# A nanobody against an OmpA-like domain

The target is an OmpA-like domain-containing protein from Weeksellaceae.

Target sequence: MPPLKDQWYNFDNVNFKMGSTNQLEAGSAEQVANLVAILKAYPDAKIKIGGYTDKTGDAAVNKEISQKRADFIKGELAKAGVGAQVVSAEGYGSEFAKVPAEASDEERAADRKMAVRFTK

Starting nanobody, numbered sequentially rather than by an antibody scheme: QVQLVESGGGLVQAGGSLRLSCAASGFTVRIQSMAWYRQAPGKEREWVAAIEPFDGSTKYADSVKGRFTISRDNAKNTVYLQMNSLKPEDTAVYYCYVRAFDRYWGQGTQVTVSA

Predicted starting complex, target first:
Amino acid sequence: MPPLKDQWYNFDNVNFKMGSTNQLEAGSAEQVANLVAILKAYPDAKIKIGGYTDKTGDAAVNKEISQKRADFIKGELAKAGVGAQVVSAEGYGSEFAKVPAEASDEERAADRKMAVRFTK
Amino acid sequence: QVQLVESGGGLVQAGGSLRLSCAASGFTVRIQSMAWYRQAPGKEREWVAAIEPFDGSTKYADSVKGRFTISRDNAKNTVYLQMNSLKPEDTAVYYCYVRAFDRYWGQGTQVTVSA
């Protein structure tokens, strides 16, 4: 199987329940399960987990929420037996958001994600 | 870099079949959720089908269920859309889609279904 280094996997549909940093909406559980399957199929792979928000809301709050969400995903991977493959988990808040806060919600959705990068 | 290239579109009579291909580079198709979208003249782009990683569950828009099949060939890093029992309403530009870090679209392939 080809190596995954420098590729990305996006949890485009990983949504936490409103106000939660540790409860996933049902569709989001499938995306976490998909990542577990990837890591089991590629046992030498290593990942960095990142959380990303859009530009709305307070930047410090966004960074804190995204960090907690990245930590939650790391915890779920550890429970599934693949935690050793996680190099880091970091919340970036709105730091890398590209869409202006005044844009439509549909446009801002491009910035909202949990994503992993394969480092090995 | 991520790149998606669609092919296989063309002109076909109603009731006919076409197979679209989406050749991917810069990422491993096997591990991604991949989708097909289409856009008819004067309409918004609409989702058609999706395939999930590995053993890949498939999902379809109601308008194409039972007629279209999404599949992939991991060795060729390619996703397919088999379109059977084509109707004039299926006339559109068809786009391959993936989201890695960013959202990526192919350039599209035209499908025209004549009565």
């Amino acid at each position: 199987m080809p190596p995954l280094k420098d590729q990305w996997y996006n949890f485009d549909n990983v949504n936490f329940k409103m106000g939660s940093t540790n409860q996933l909406e049902a569709g989001s559980a499938e995306q976490v399960a998909n990542l577990v399957a990837i890591l089991k199929a590629y046992p030498d792979a290593k990942i960095k987990i990142g959380g990303y928000t859009d530009k709305t809301g307070d930047a410090a709050v966004n960074k804190e929420i995204s960090q907690k969400r990245a930590d939650f995903i790391k915890g779920e991977l550890a429970k599934a037996g693949v935690g050793a493959q996680v190099v880091s988990a970091e919340g970036y808040g709105s730091e890398f958001a590209k869409v202006p806060a005044e844009a439509s919600d549909e446009e801002r959705a491009a910035d909202r994600k949990m994503a992993v990068r394969f480092t090995k | 870099q991520v790149q998606l290239v669609e092919s296989g579109g063309g002109l076909v009579q109603a009731g006919g079949s076409l197979r679209l291909s989406c050749a991917a580079s810069g990422f491993t198709v096997r591990i991604q959720s991949m989708a097909w979208y289409r856009q008819a003249p004067g309409k918004e782009r609409e989702w058609v089908a999706a395939i999930e990683p590995f053993d890949g569950s498939t999902k379809y828009a109601d308008s194409v269920k039972g007629r279209f099949t999404i599949s992939r060939d991991n060795a060729k890093n390619t996703v397919y859309l088999q379109m059977n029992s084509l109707k004039p309403e299926d006339t559109a530009v068809y786009y391959c889609y993936v989201r890695a870090f960013d959202r990526y679209w192919g350039q599209g392939t035209q499908v025209t279904v004549s009565a």

Every structure and binding outcome here comes from computation, not from experiment.

## The CDR1 and CDR3 loops

Q: Binder Ile31, in CDR1, nestles against target Leu4, Ile38, Tyr42 and Phe118. Which way, if at all, does I31A move predicted binding?

A: Sharply downward. Ala31 touches only target Gln7, and the nanobody settles into a different position, trading several contacts elsewhere. Alanine is probably too short to fill the hydrophobic patch that isoleucine covers. The starting design remains the current lead.

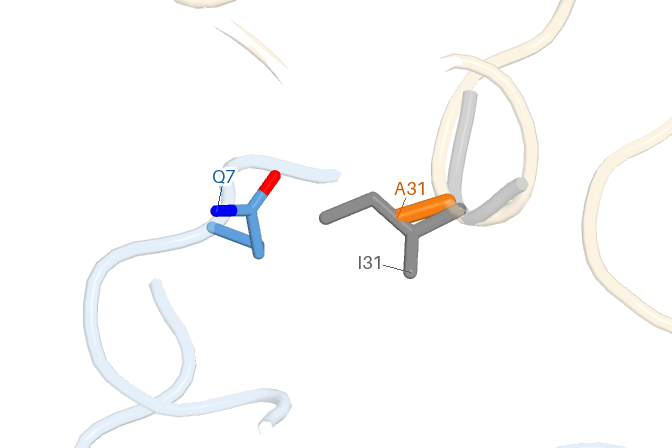
I31A near target Gln7, with the old binder laid onto the new pose; in close-ups the old side chain is gray, the new one orange and target residues blue. Dashes in these pictures mark polar contacts in a single prediction; the description keeps to bonds found in a majority of the models.

Q: Binder Asp102, in CDR3, just grazes target Lys98. Say we introduce D102Y: is the prediction a gain, a loss or no real change in binding?

A: A large loss. The mutant cannot be placed on the target with confidence, so there are no reliable contacts to explain it. Losing a negative charge near the lysine, or adding a bulky ring, may be responsible.

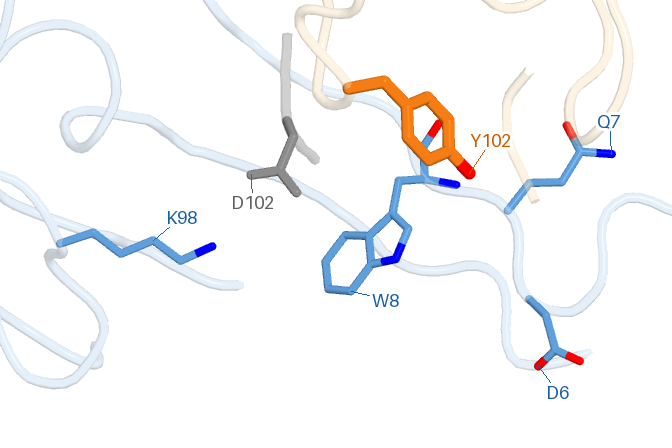
D102Y laid onto the earlier design's pose, with target Asp6, Gln7, Trp8 and Lys98.

Q: Binder Thr28, in CDR1, hydrogen-bonds to target Gln7 through both backbone and side chain. How does T28Y affect predicted affinity?

A: Predicted affinity decreases. Tyr28 lies against target Pro2, Leu4 and Gln7 and keeps the backbone bond, but the side-chain bond is gone. Binder Tyr97 gains a hydrogen bond to target Asp12, while binder Ile31 loses target Phe118. The ring's extra surface apparently does not make up for a well-placed hydroxyl and the disturbed packing nearby.

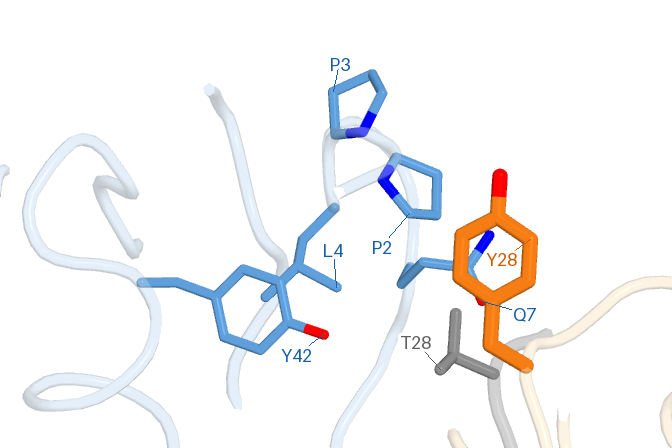
T28Y with target Pro2, Pro3, Leu4, Gln7 and Tyr42.

## The target helix and its neighboring patch

Q: Binder Glu52, in CDR2, sits close to Glu30 on a target helix. For the E52P mutant, what is the direction of any change in predicted binding?

A: Upward. Pro52 makes no lasting contact with the target, so the benefit likely comes from removing the repulsion between neighboring negative charges. Proline may also stiffen the loop. E52P is carried forward, and this mutant becomes the current lead.

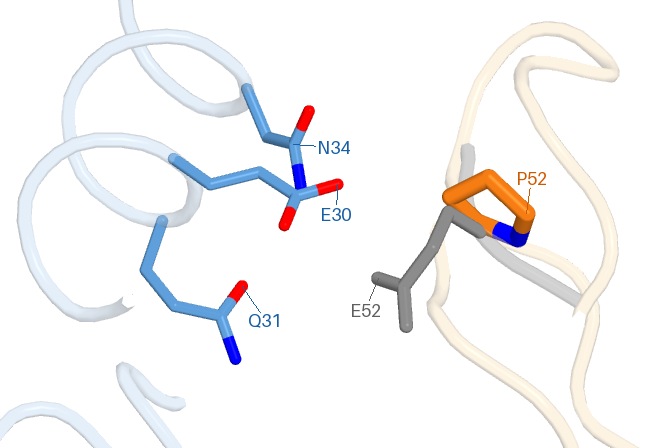
E52P with target Glu30, Gln31 and Asn34.

Q: Binder Phe54, in CDR2, covers target Ala37, Ile38, Ala41 and Tyr42. Suppose we make F54I: gain, loss or no real change in modelled binding?

A: A gain. Ile54 touches only target Ala37 and Ile38, but binder Pro53 now reaches Ile38 too. A compact, branched hydrophobic side chain may let the loop sit more snugly on the helix. F54I joins E52P in the current lead.

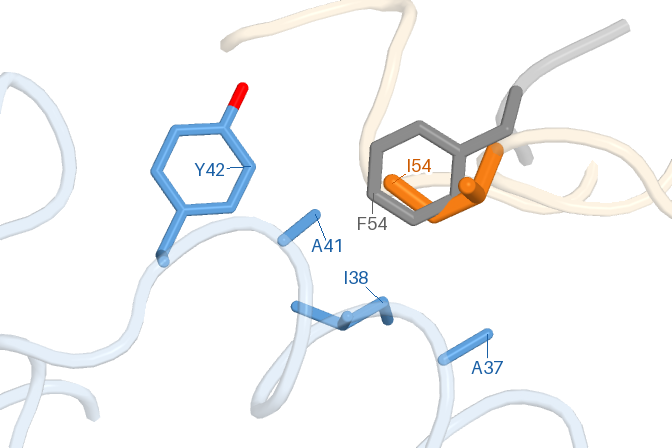
F54I with target Ala37, Ile38, Ala41 and Tyr42.

Q: Binder Ile31 still meets target Leu4, Ile38, Tyr42 and Phe118. Evaluate the effect of I31F on computed affinity.

A: Computed affinity falls steeply. Phe31 keeps target Leu4 and Tyr42 but misses Ile38 and Phe118. Binder Thr28, Ala100 and Arg103 also lose packing contacts, and new salt bridges from binder Asp102 to target Lys98 and Lys113 do not rescue the mutant. With both alanine and phenylalanine faring badly, this patch seems to select for size and shape.

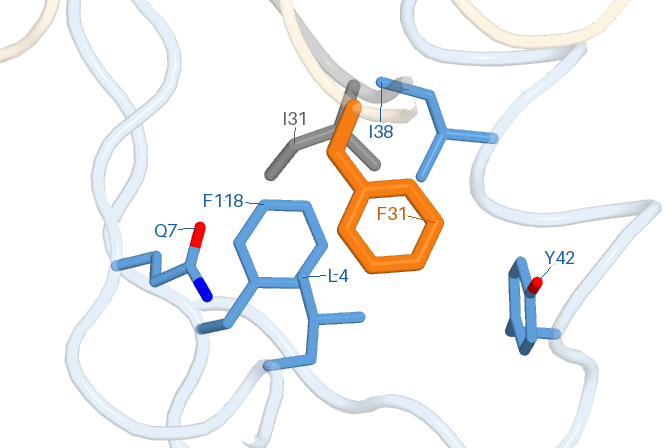
I31F with target Leu4, Gln7, Ile38, Tyr42 and Phe118.

## CDR3 along the target's strands

Q: Binder Phe101 rests against target Trp8, Tyr52 and Lys113, and its backbone hydrogen-bonds to that lysine. In which direction, if any, does F101Y shift predicted binding?

A: Neither way. Tyr101 keeps the same packing partners, although the backbone bond disappears. The ring is probably what matters, with the added hydroxyl merely tolerated. The current lead keeps Phe101.

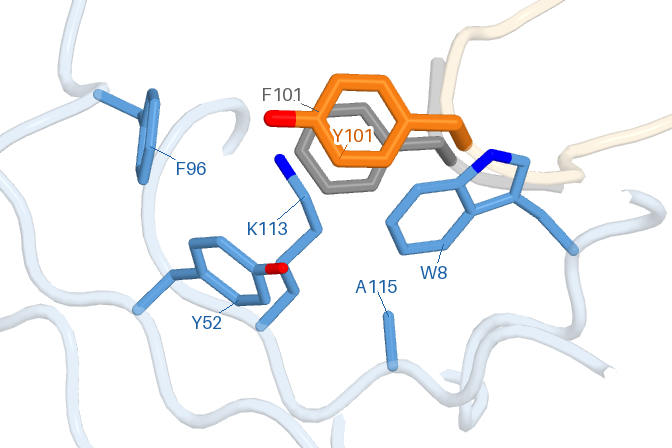
F101Y with target Trp8, Tyr52, Phe96, Lys113 and Ala115.

Q: In the current lead, binder Ala100 touches target Trp8. Say we put in A100L: is binding expected to gain, lose or hold steady?

A: It is expected to gain. Leu100 gives up the contact with target Trp8, but its backbone hydrogen-bonds to target Asn10, as alanine's did in the starting design. Binder Asp102 also forms a salt bridge with target Lys98. Leucine may help seat the loop, though no side-chain contact of its own explains the result. A100L joins E52P and F54I in the current lead.

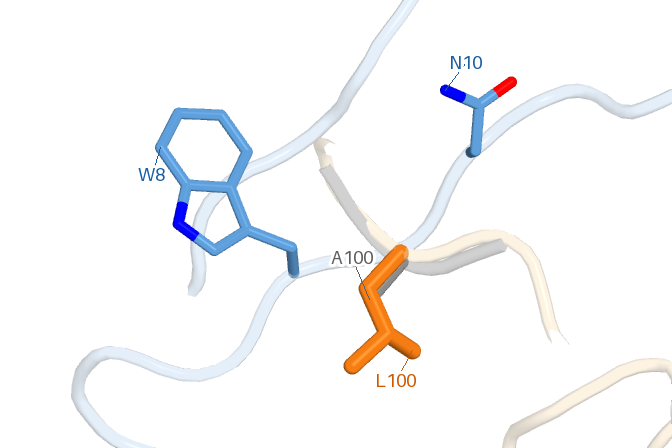
A100L with target Trp8 and Asn10.

## CDR2 and the rim of the interface

Q: Binder Pro53, in CDR2, leans on target Asn34 and Ile38. What does P53D do to predicted affinity?

A: Predicted affinity drops markedly. The nanobody reorients, leaving Asp53 only brushing target Trp8 and Tyr9. Binder Arg30, Lys59 and Arg99 lose their links to target Tyr42, Glu30 and Arg112, respectively. A charged group is probably ill suited to lying against an isoleucine, and the loop may also miss proline's rigidity.

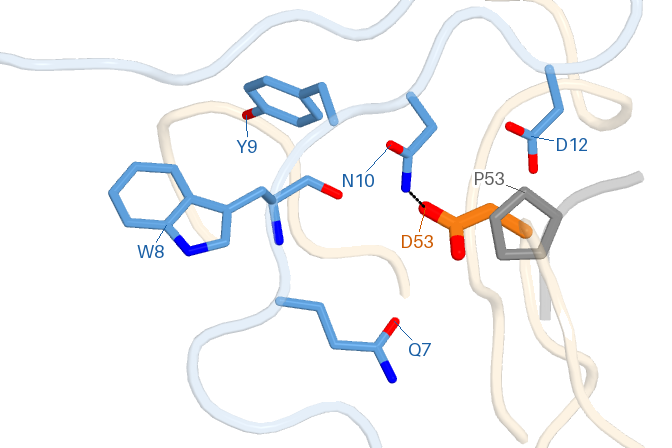
P53D, with the old binder laid onto the new pose, beside target Gln7, Trp8, Tyr9, Asn10 and Asp12.

Q: Binder Lys59, in CDR2, forms a salt bridge with target Glu30. For the K59N mutant, does computed binding move up, down or neither?

A: Neither. Asn59 hardly reaches the glutamate, yet the mutant fares about as well as the current lead, which keeps Lys59. Salt bridges exposed to water often contribute little, and this may be one of them.

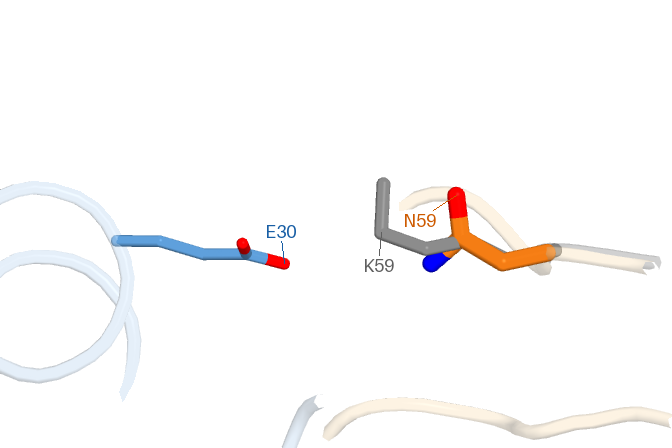
K59N with target Glu30.

Q: Binder Arg30, in CDR1, hydrogen-bonds to target Tyr42. Suppose we make R30L: a predicted gain, a loss or no real change?

A: No real change in predicted binding. Leu30 lies against the same tyrosine, replacing a polar contact with a nonpolar one. Either the trade is even or neither contact contributes much. The mutation is not carried forward.

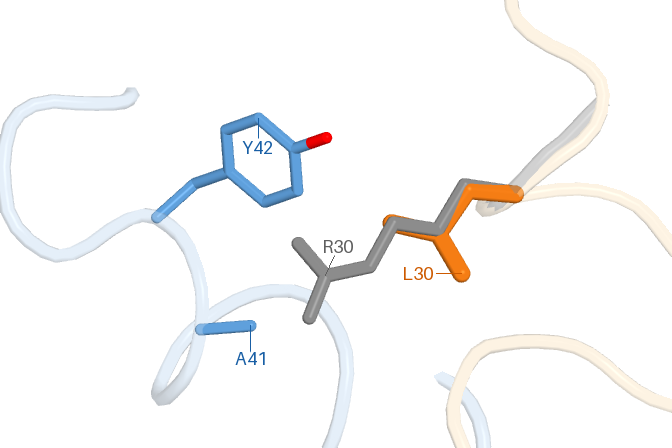
R30L with target Ala41 and Tyr42.

## Across the three loops

Q: Binder Leu100 hydrogen-bonds through its backbone to target Asn10. Assess the effect of L100F on modelled affinity.

A: Modelled affinity decreases greatly. Phe100 contacts target Trp8 and Tyr9 and makes a backbone-to-backbone bond with Asn10. However, binder Arg99 loses its hydrogen bond to the backbone of target Arg112, and binder Asp102 loses its salt bridge with target Lys98. The ring seems to find its contacts at the expense of the surrounding loop.

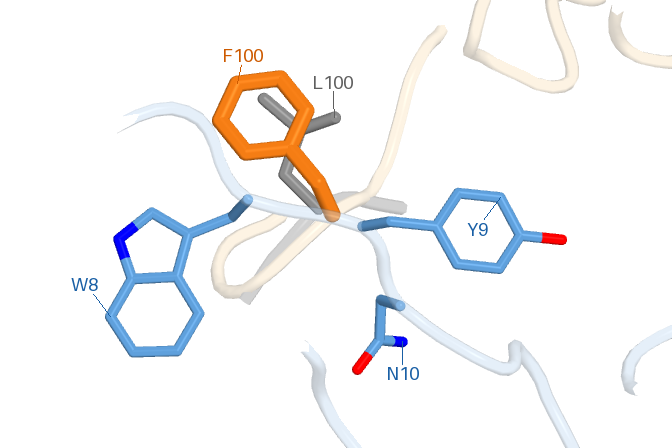
L100F with target Trp8, Tyr9 and Asn10.

Q: Binder Ile54 sits against target Ala37 and Ile38. Which way, if at all, does predicted binding go with I54T?

A: Far downward. Thr54 holds no consistent contact, and the nanobody moves on the target, parting binder Thr28 from target Leu4 and loosening binder Arg99 from target Asp12. Threonine is branched like isoleucine but smaller and polar. Since phenylalanine also holds on to this helix, hydrophobic surface appears to be the requirement, with isoleucine the better fit.

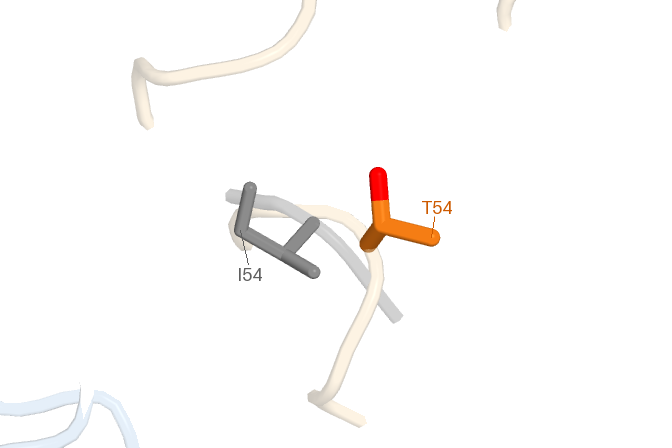
I54T, with the old binder laid onto the new pose and no target residue near enough to draw.

Q: Binder Leu100 has its backbone bond to target Asn10. Say we try L100W: gain, loss or no real change in predicted binding?

A: A loss, though milder than with phenylalanine. Trp100 keeps that bond, contacts target Gln7 and Trp8, and hydrogen-bonds to the backbone of Trp8. Binder Thr28 loses target Leu4, and binder Arg99 again loses target Arg112. Both aromatic rings seem to unsettle their neighbors, although size alone cannot explain why the larger one costs less.

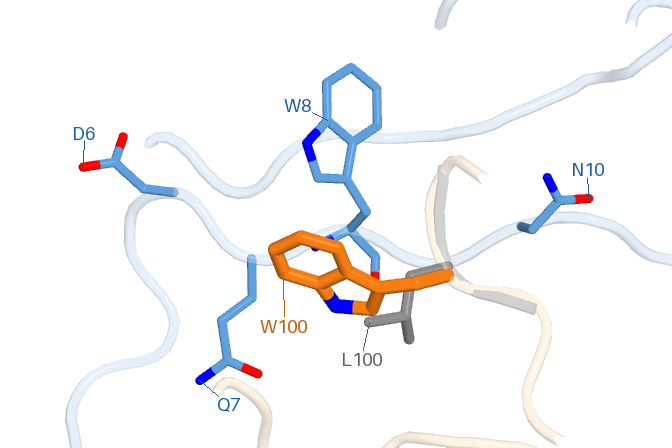
L100W with target Asp6, Gln7, Trp8 and Asn10.

Q: Binder Phe101 contacts target Trp8, Tyr52 and Lys113, with a backbone bond to the lysine. Evaluate the effect of F101L on predicted affinity.

A: Predicted affinity decreases. Leu101 retains target Trp8, Lys113 and the backbone bond, but no longer reaches Tyr52. Binder Asp102 and Arg103 lose target Lys98 and Ala110, respectively. As tyrosine is tolerated even without the backbone bond, an aromatic ring spanning this site looks like the more important feature.

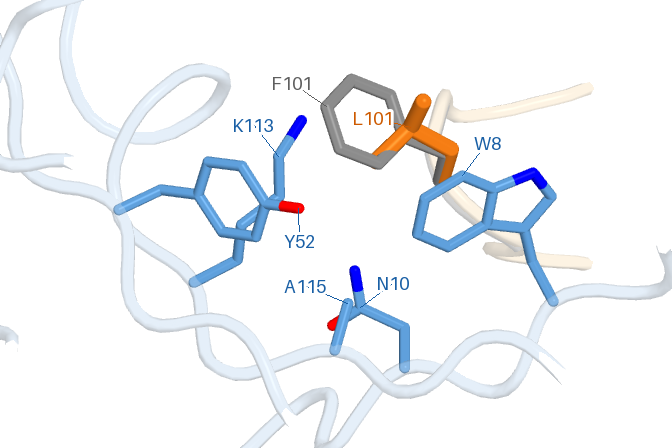
F101L with target Trp8, Asn10, Tyr52, Lys113 and Ala115.

Q: Binder Arg30 has its hydrogen bond to target Tyr42. For the R30V mutant, what is the direction of any change in modelled binding?

A: There is no clear movement. Val30 only skims the tyrosine. Arginine, leucine and valine all fare alike, which suggests that this position contributes little. The current lead keeps Arg30.

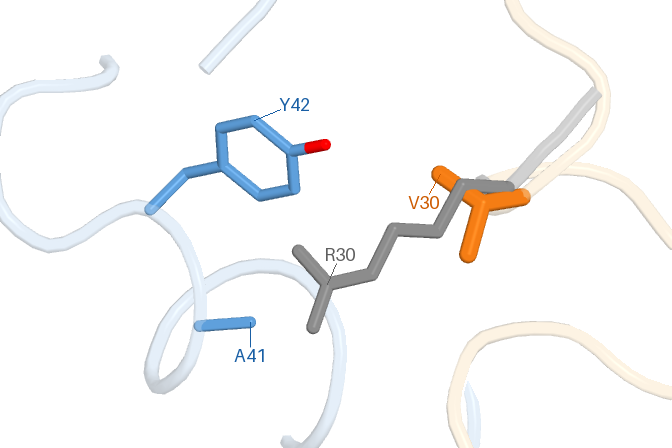
R30V with target Ala41 and Tyr42.

Q: Binder Arg99, in CDR3, touches target Asn10, forms a salt bridge with Asp12 and hydrogen-bonds to the backbones of Ala110 and Arg112. It also lies near the positive charge of target Lys113. Suppose we make R99I: a predicted gain, a loss or no real change?

A: No real change in predicted binding. Ile99 gives up the polar bonds but lies against target Asn10, Asp12 and Phe16. Binder Ser33 and Tyr37 also reach target Phe16, and binder Trp47 meets target Lys17. New packing and relief from repulsion plausibly offset the lost bonds. The current lead keeps Arg99.

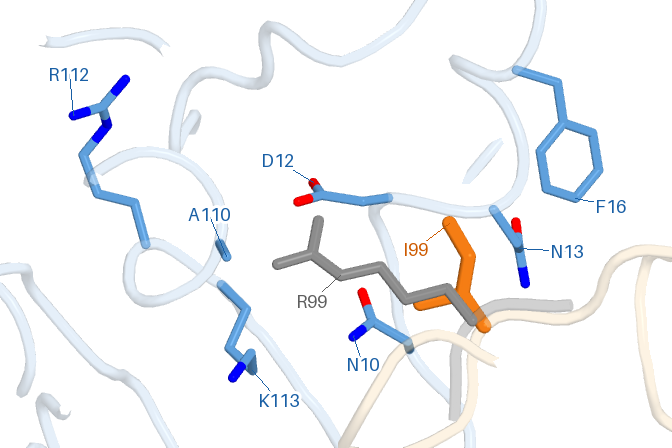
R99I with target Asn10, Asp12, Asn13, Phe16, Ala110, Arg112 and Lys113.

## What this target wants from a binder

The best design carries E52P, F54I and A100L. It is predicted to bind far better than the starting nanobody, and its interface is modelled with confidence.

Final sequence: QVQLVESGGGLVQAGGSLRLSCAASGFTVRIQSMAWYRQAPGKEREWVAAIPPIDGSTKYADSVKGRFTISRDNAKNTVYLQMNSLKPEDTAVYYCYVRLFDRYWGQGTQVTVSA

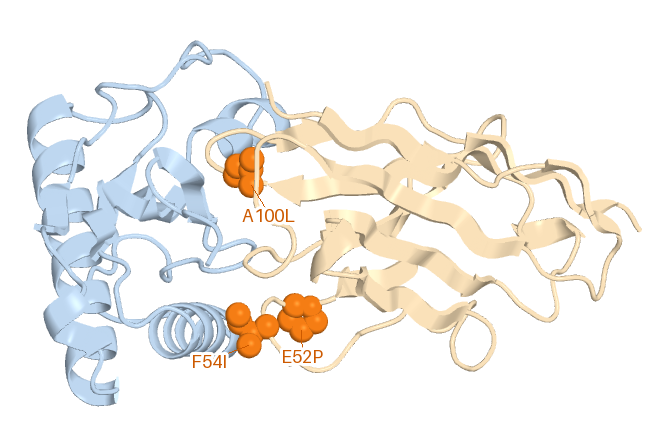
The whole final complex, with the target pale blue, the binder pale orange and the side chains that differ from the start as orange spheres.

The predictions favor hydrophobic side chains of well-matched shape on the target's helix and the adjoining patch. Isoleucine suits binder position 31, against target Leu4, Ile38, Tyr42 and Phe118. Proline at binder position 53 and isoleucine at 54 together cover target Asn34, Ala37 and Ile38. At binder position 52, near target Glu30, uncharged proline is preferred to glutamate.

Along the target's strands, the predictions favor threonine at binder position 28 for bonding to target Gln7, leucine at 100 beside target Asn10, and phenylalanine or tyrosine at 101 against target Trp8, Tyr52 and Lys113. Binder Asp102, near target Lys98, looks worth keeping, though only tyrosine is compared with it. Binder positions 30, 59 and 99 tolerate the replacements tried.

The predictions argue against aromatic rings at binder positions 28, 31, 100 and 102, alanine at 31, leucine at 101, acidic residues at 52 and 53, and a small polar residue at 54. Added contacts are no guarantee of better predicted binding, since a larger side chain can touch more of the target while its neighbors lose their grip.